A minibinder against the bacterial ATP synthase epsilon chain

The starting design is an 80-residue helical minibinder that lies across strands and loops of the epsilon chain of bacterial ATP synthase, mainly using its third and fourth helices. All structures and outcomes described here are model predictions, and none is an experimental measurement.

Target: MVDLLHQPLKCIVVTPERAMLDETVDFVAVPLYDGELGVLPGRAPLIGRLGYGELRLRRGESVRRFFVDGGFVQVKANAVTVLTPQAIPAEAIDLNAATQALETAQAPALRPEDQAARQKAQERARAQVQIARRQRGEGHS

Starting design: MKKKEDIKEFVEVAKDVLKLFDSDPEERKGIKKRLRKKGKKSPYAKEVVSILLPLADKGEGGFREALKKFLKSVEEEYEE

The two are predicted to dock like this:
Amino acid sequence: MVDLLHQPLKCIVVTPERAMLDETVDFVAVPLYDGELGVLPGRAPLIGRLGYGELRLRRGESVRRFFVDGGFVQVKANAVTVLTPQAIPAEAIDLNAATQALETAQAPALRPEDQAARQKAQERARAQVQIARRQRGEGHS
Amino acid sequence: MKKKEDIKEFVEVAKDVLKLFDSDPEERKGIKKRLRKKGKKSPYAKEVVSILLPLADKGEGGFREALKKFLKSVEEEYEE
């Protein structure tokens, strides 16, 4: 049996344009569509669907945050592989643009079928605002 | 998700999406029609198509290769 508890964890993030990230980490938090999932070395295999939220990587004392725009995640053999339409480093998020997008998305949809799209836009914008604020040190601490 | 049905639907959709990279315009129409029909029958398939189909339309060769590797890994994990 391979001792996965003592092997390093890797995080790989791929978008349509390129592989954005391929790094060794201690811990990854992924934003599944139905809640956050933390991954440590030795995690059992899984495949999940991502929501709009914060991908968080920890290595030692360093924490890196990314907004991911949905997608899929696979955990297997201490590798966390993310396929996503977009991954934005927290420091690259335009907070003003995200705030404006959130305000726009909070307007009521005119048609029922547009309600789901409006809700997704709201979730996407809210996540970006939250991630950008955490990166700027606003949450504390 | 670990449910066999969800994994089968992911695999079927991903294979069809991969075919788009090598398809002419008429074949792409047929594949896209099949993908949207699958999405009407299953909420999970609808989400998989909604994520993967646009990526194939704008994706580059790197994404094609990454999707192939992801799919192969999924098939290896969930095949006998």

The binder's F10, V48, I51, L52 and F70 gather around the target's F72, and F70 extends to the target's V73, Q74, T81 and L83. Nearby, the binder's L55, K58 and F63 rest against P16, in a target loop. Salt bridges join the binder's E47 to the target's R49 and the binder's E76 to the target's K76. Every swap below is in the binder, and each mutant is built on the best design so far and compared with it.

The first mutant, S73T, leaves predicted affinity about the same. On helix 4, serine hydrogen-bonds to the target's Q74, whereas threonine, with its added methyl group, packs against Q74 and K76. One modest contact seems to stand in for another, and the swap is not kept.

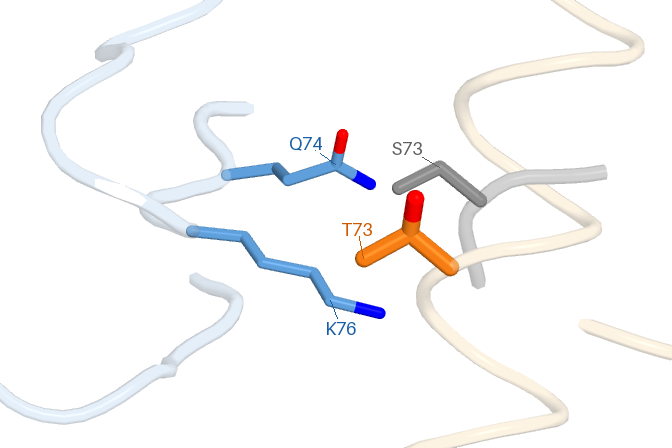
S73T beside the target's Q74 and K76, with the old side chain in gray, the new one in orange and target residues in blue. Each close-up shows one of several predicted models, with close polar atoms joined by dashes; a bond that most other predictions lack is treated as absent in the text.

With F70S, predicted binding is far weaker. The phenylalanine on helix 4 covers the target's F72, V73, Q74, T81 and L83, and without it the model cannot place the binder reliably. A small polar serine probably leaves too much of this largely nonpolar strand surface uncovered. F70 stays.

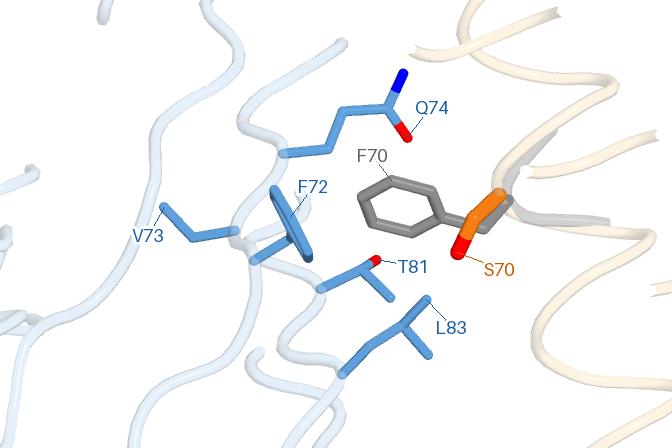
F70S laid onto the earlier design's pose, with the target's F72, V73, Q74, T81 and L83.

L52M and E77D together lower predicted affinity. L52 on helix 3 sits against the target's F72, but methionine only grazes L83. On helix 4, D77 gives up glutamate's contact with the target's P45 for a salt bridge to K76. The binder's F10 also leaves F72, and its E60 loses a backbone hydrogen bond to the target's P16. Looser packing around F72 may outweigh the new charge pair, though the swaps cannot be judged separately. Both are dropped.

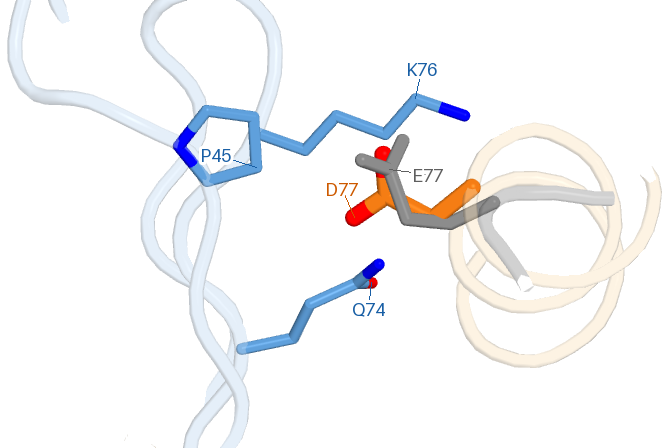
E77D with the target's P45, Q74 and K76.

Y44R makes little difference to predicted binding. The tyrosine on helix 3 only brushes the target's F72, and the arginine finds no lasting partner. The position appears peripheral, and the tyrosine is retained.

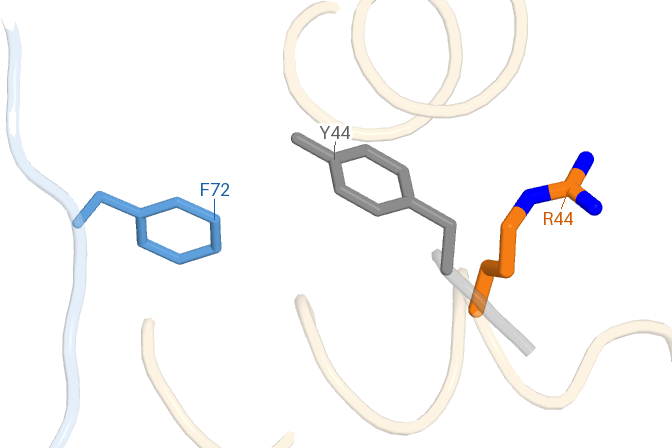
Y44R near the target's F72.

The mutant carrying K58N and E76F ranks far worse. It removes the helix 3 lysine that lies against the target's P16 and the helix 4 glutamate that pairs with the target's K76. No dependable binding pose emerges, so there are no new contacts to read. Either loss could matter, and neither swap goes forward.

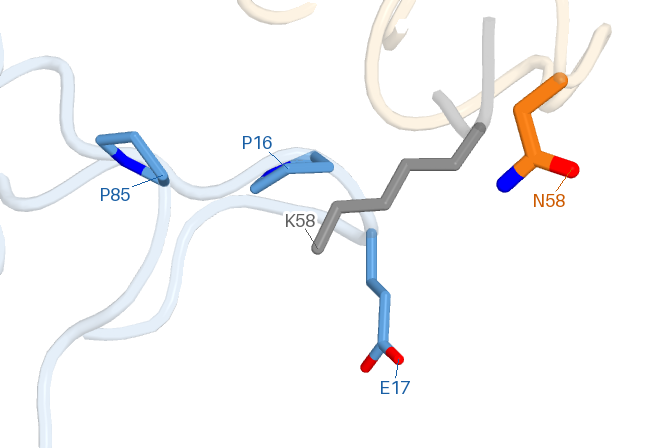
K58N with the target's P16, E17 and P85.

Predicted affinity rises with E60D. In the loop between helices 3 and 4, E60 makes a backbone-to-backbone hydrogen bond with the target's P16, while D60 hardly reaches that residue. These contacts do not explain the gain, although aspartate often suits tight turns and may help shape the loop. This mutant becomes the best design so far.

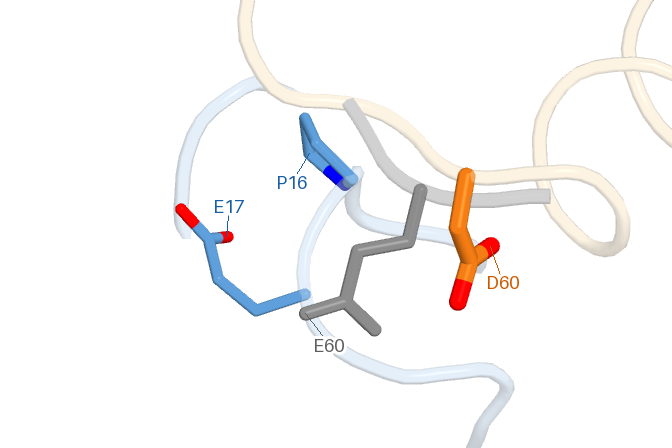
E60D beside the target's P16 and E17.

Combining F63M and F70L, both on helix 4, weakens predicted binding. M63 keeps the phenylalanine's contacts with the target's V14, T15 and P16 and adds L83. L70 holds on to the target's I47 and F72 but no longer reaches V73, Q74, T81 or L83. The smaller footprint at 70 is the likelier cause and would fit the serine result, but it is not tested alone. Both phenylalanines remain.

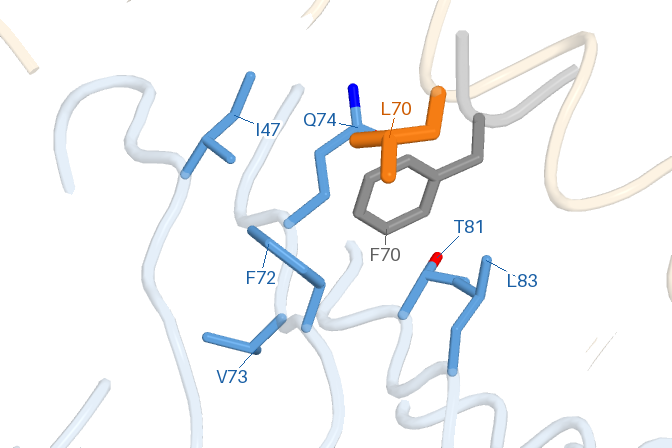
F70L with the target's I47, F72, V73, Q74, T81 and L83.

K58R strengthens predicted binding. Like lysine, arginine packs against the target's P16, but it also forms a salt bridge with E17 and a hydrogen bond to the backbone of P85. Its broad guanidinium group can donate hydrogen bonds in several directions, which plausibly lets it engage both target loops at once. The binder's F70 also gains a backbone hydrogen bond to the target's Q74. K58R joins E60D in the best design so far.

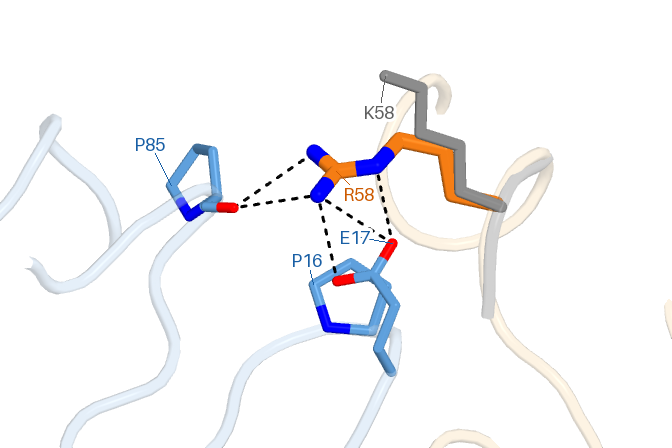
K58R with the target's P16, E17 and P85.

For F10E with L55D, predicted affinity falls sharply. F10 on helix 1 rests on the target's I47 and F72, and L55 on helix 3 rests on its P16 and P85. With acids in both places, the model finds no convincing pose. Burying a carboxylate against nonpolar groups is costly, so either swap could be responsible, and both are discarded.

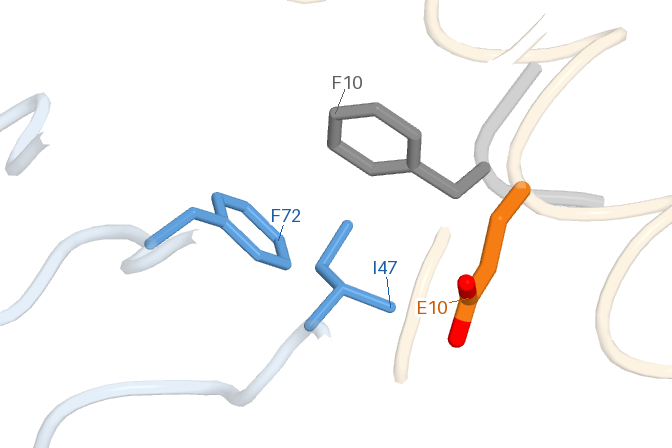
F10E laid onto the earlier design's pose, with the target's I47 and F72.

I7D paired with E77Q ranks worse. I7 on helix 1 packs against the target's I47 and E77 against its P45, and each replacement keeps only a faint touch on its partner. The binder's V74 picks up a contact with I47, apparently too little to compensate. Thinner coverage of this nonpolar patch is a reasonable explanation, with the share of each swap unknown. Neither is kept.

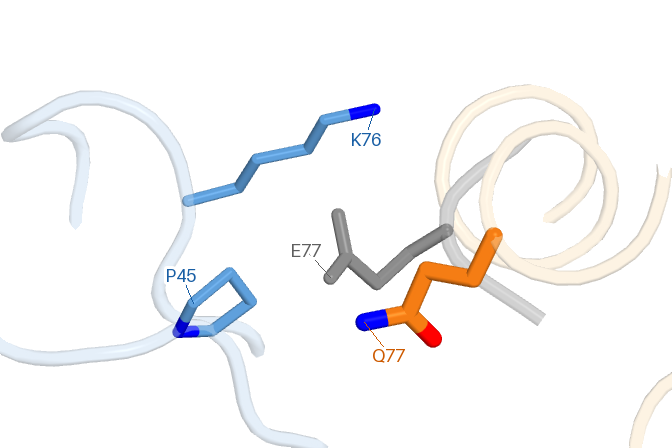
E77Q with the target's P45 and K76.

G62F increases predicted affinity. The glycine on helix 4 has no stable contact with the target, while phenylalanine spreads over V14, E17, R18 and A19. The binder's F63 and A66 lose their contacts with the target's T15 and V14 respectively, and its V74 gains a backbone hydrogen bond to the target's Q74. The ring probably helps by covering surface that glycine cannot reach. The swap is carried forward with E60D and K58R.

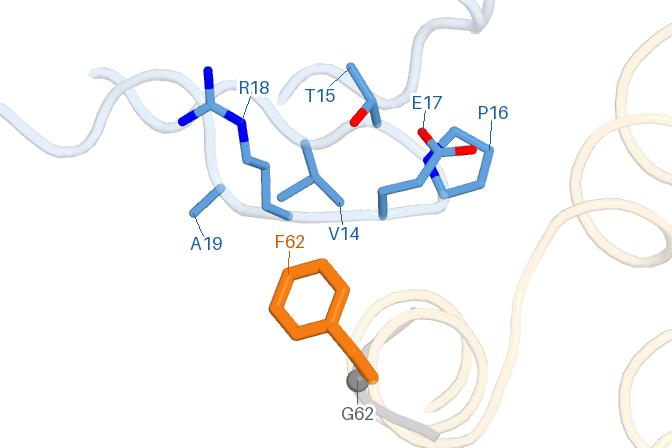
G62F with the target's V14, T15, P16, E17, R18 and A19.

Predicted affinity is essentially unchanged by I51D. The isoleucine on helix 3 packs against the target's R49, G71 and F72. Aspartate loses G71, still touches F72 and forms a salt bridge with R49. Having a positive partner at hand may be what offsets the lost nonpolar packing. The best design so far keeps I51.

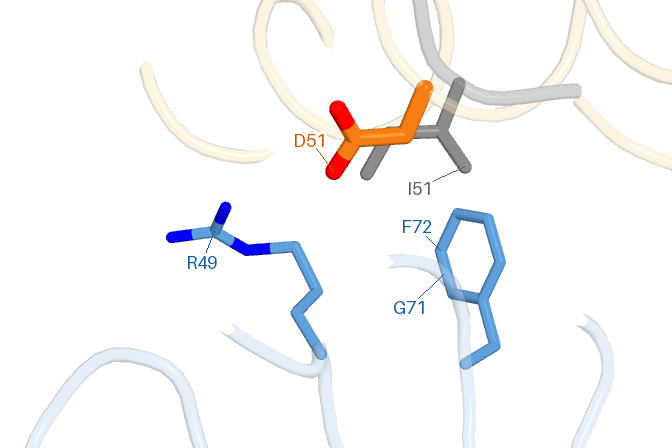
I51D with the target's R49, G71 and F72.

Predicted binding is weaker with F70E and E76M. E70 hydrogen-bonds to the target's Q74 and touches T81, but gives up the ring's packing on I47, F72, V73 and L83. M76 loses the salt bridge to the target's K76 and finds nothing in its place. Backbone hydrogen bonds from the binder's S73 and V74 to the target also disappear. The result agrees with a preference for a large nonpolar group at 70, though the lost salt bridge may contribute. Both swaps are set aside.

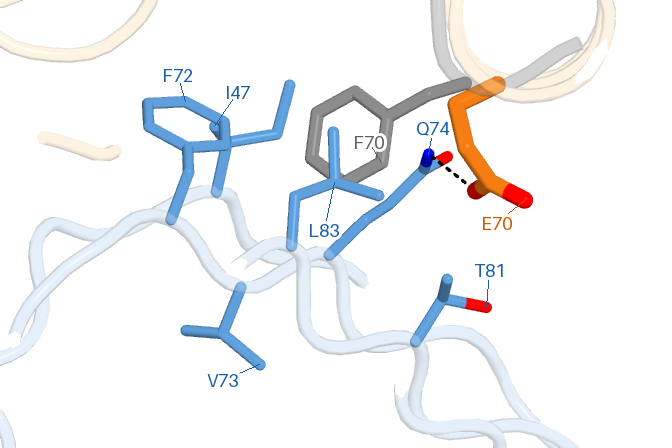
F70E with the target's I47, F72, V73, Q74, T81 and L83.

L55M together with F63E brings a large decrease in predicted affinity. Both original side chains lie against the target's P16, with L55 also touching P85, and the mutant has no trustworthy pose. Methionine is a mild change from leucine, whereas glutamate puts a charge against a proline ring and close to the target's acidic E17. That makes F63E the chemical suspect, but this pair cannot settle the matter. Neither swap is adopted.

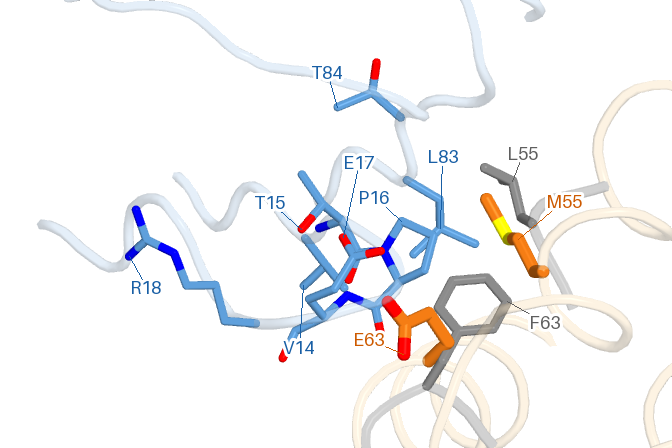
L55M and F63E laid onto the earlier design's pose, with the target's V14, T15, P16, E17, R18, L83 and T84.

On its own, L55F ranks far worse. Where leucine touches the target's P16 and P85, phenylalanine touches V14, T15, P16, L83 and T84. Meanwhile the binder's F10 comes off the target's I47, and its E47 and I51 lose their packing on the target's R49. The rigid ring may gain its wider reach by displacing the rest of the binder. Leucine stays.

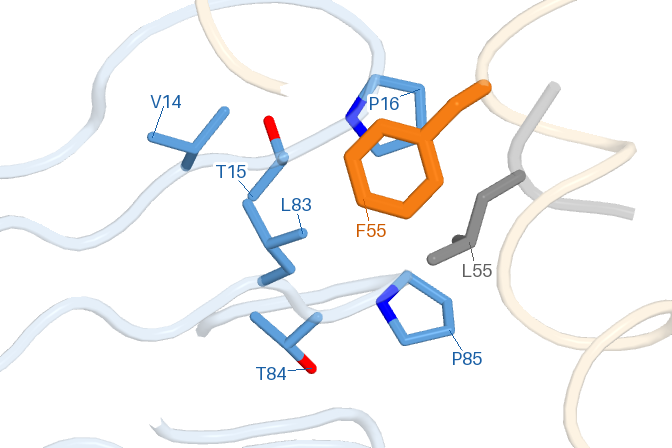
L55F with the target's V14, T15, P16, L83, T84 and P85.

L55W makes predicted binding much weaker. Tryptophan keeps the target's P16 and P85 and adds L83 and T84, but the backbone hydrogen bonds from the binder's F70 and V74 to the target's Q74 are lost. Both aromatic swaps suggest that this site has little room for a bulky ring, and that touching more residues need not mean a better fit. The swap is not kept.

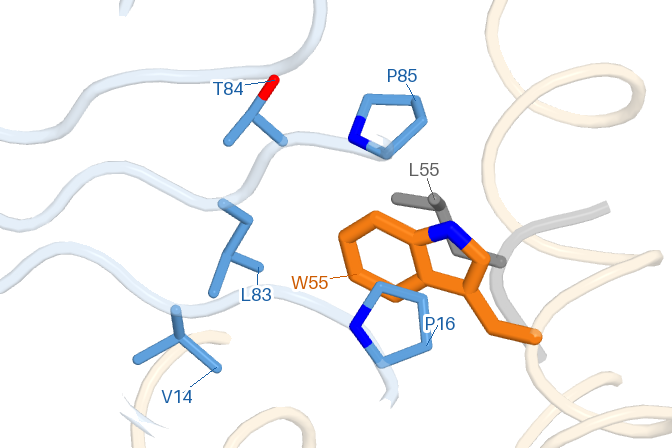
L55W with the target's V14, P16, L83, T84 and P85.

With L55M and E77I, predicted affinity is higher. M55 keeps the target's P16 and P85 and extends to L83 and T84, the same residues tryptophan reaches, but with a slim, flexible chain that may fit more easily. I77 keeps glutamate's contacts with the target's P45 and K76 and adds I47, a natural partner for a nonpolar side chain. The binder's E47 gains a salt bridge to the target's K120, and its V74 packs on the target's I47. The binder's F70 leaves I47, and its S73 and V74 lose backbone hydrogen bonds to the target. Neither swap can take the credit alone, though methionine's presence here points further toward F63E as the cause of the earlier drop. Both are kept.

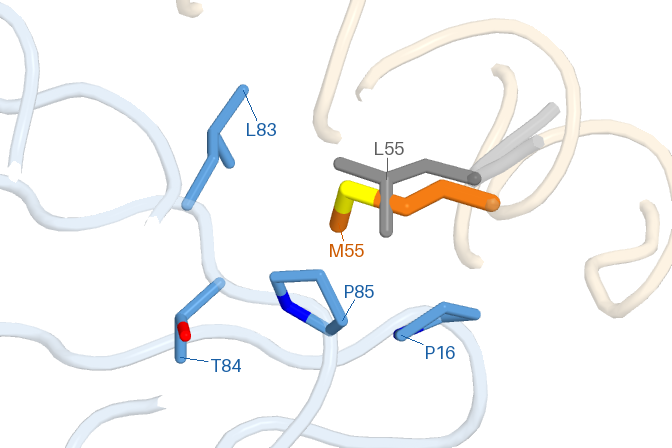
L55M with the target's P16, L83, T84 and P85.

This mutant is the best overall, carrying L55M, K58R, E60D, G62F and E77I. Its predicted binding is far stronger than that of the starting design, and its interface is modelled with confidence.

Final design: MKKKEDIKEFVEVAKDVLKLFDSDPEERKGIKKRLRKKGKKSPYAKEVVSILLPMADRGDGFFREALKKFLKSVEEIYEE

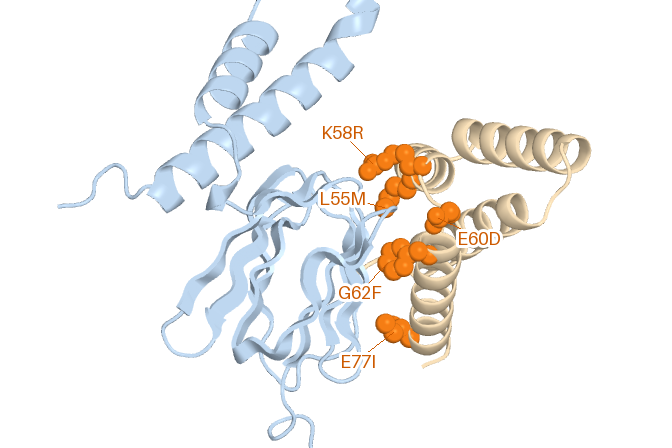
The final complex, with the target in pale blue, the binder in pale orange and the side chains that differ from the start as orange spheres.

The predictions favor a binder that covers the target's nonpolar strand surface around F72 and L83. Phenylalanine at binder position 70 is the clearest requirement, since every mutant replacing it ranks worse. F10, V48, I51 and L52 complete the packing around the target's F72, while I7, V74 and I77 cover its P45 and I47 patch. At the target's P16 loop, the favored binder has leucine or methionine at 55, phenylalanine at 62 and 63, and arginine at 58 to reach the target's E17 and P85. Aspartate is preferred at 60, for reasons the contacts leave unclear.

Charged groups appear to fit where the target offers a partner, as its R49 does for the binder's E47 or an aspartate at 51. Binder positions 44 and 73 tolerate the swaps tried. The predictions argue against aromatic rings at 55 and smaller or polar side chains at 70. On the weaker evidence of paired swaps, they also discourage acids at 7, 10, 55 and 63, and replacing the glutamate at 76 that faces the target's K76.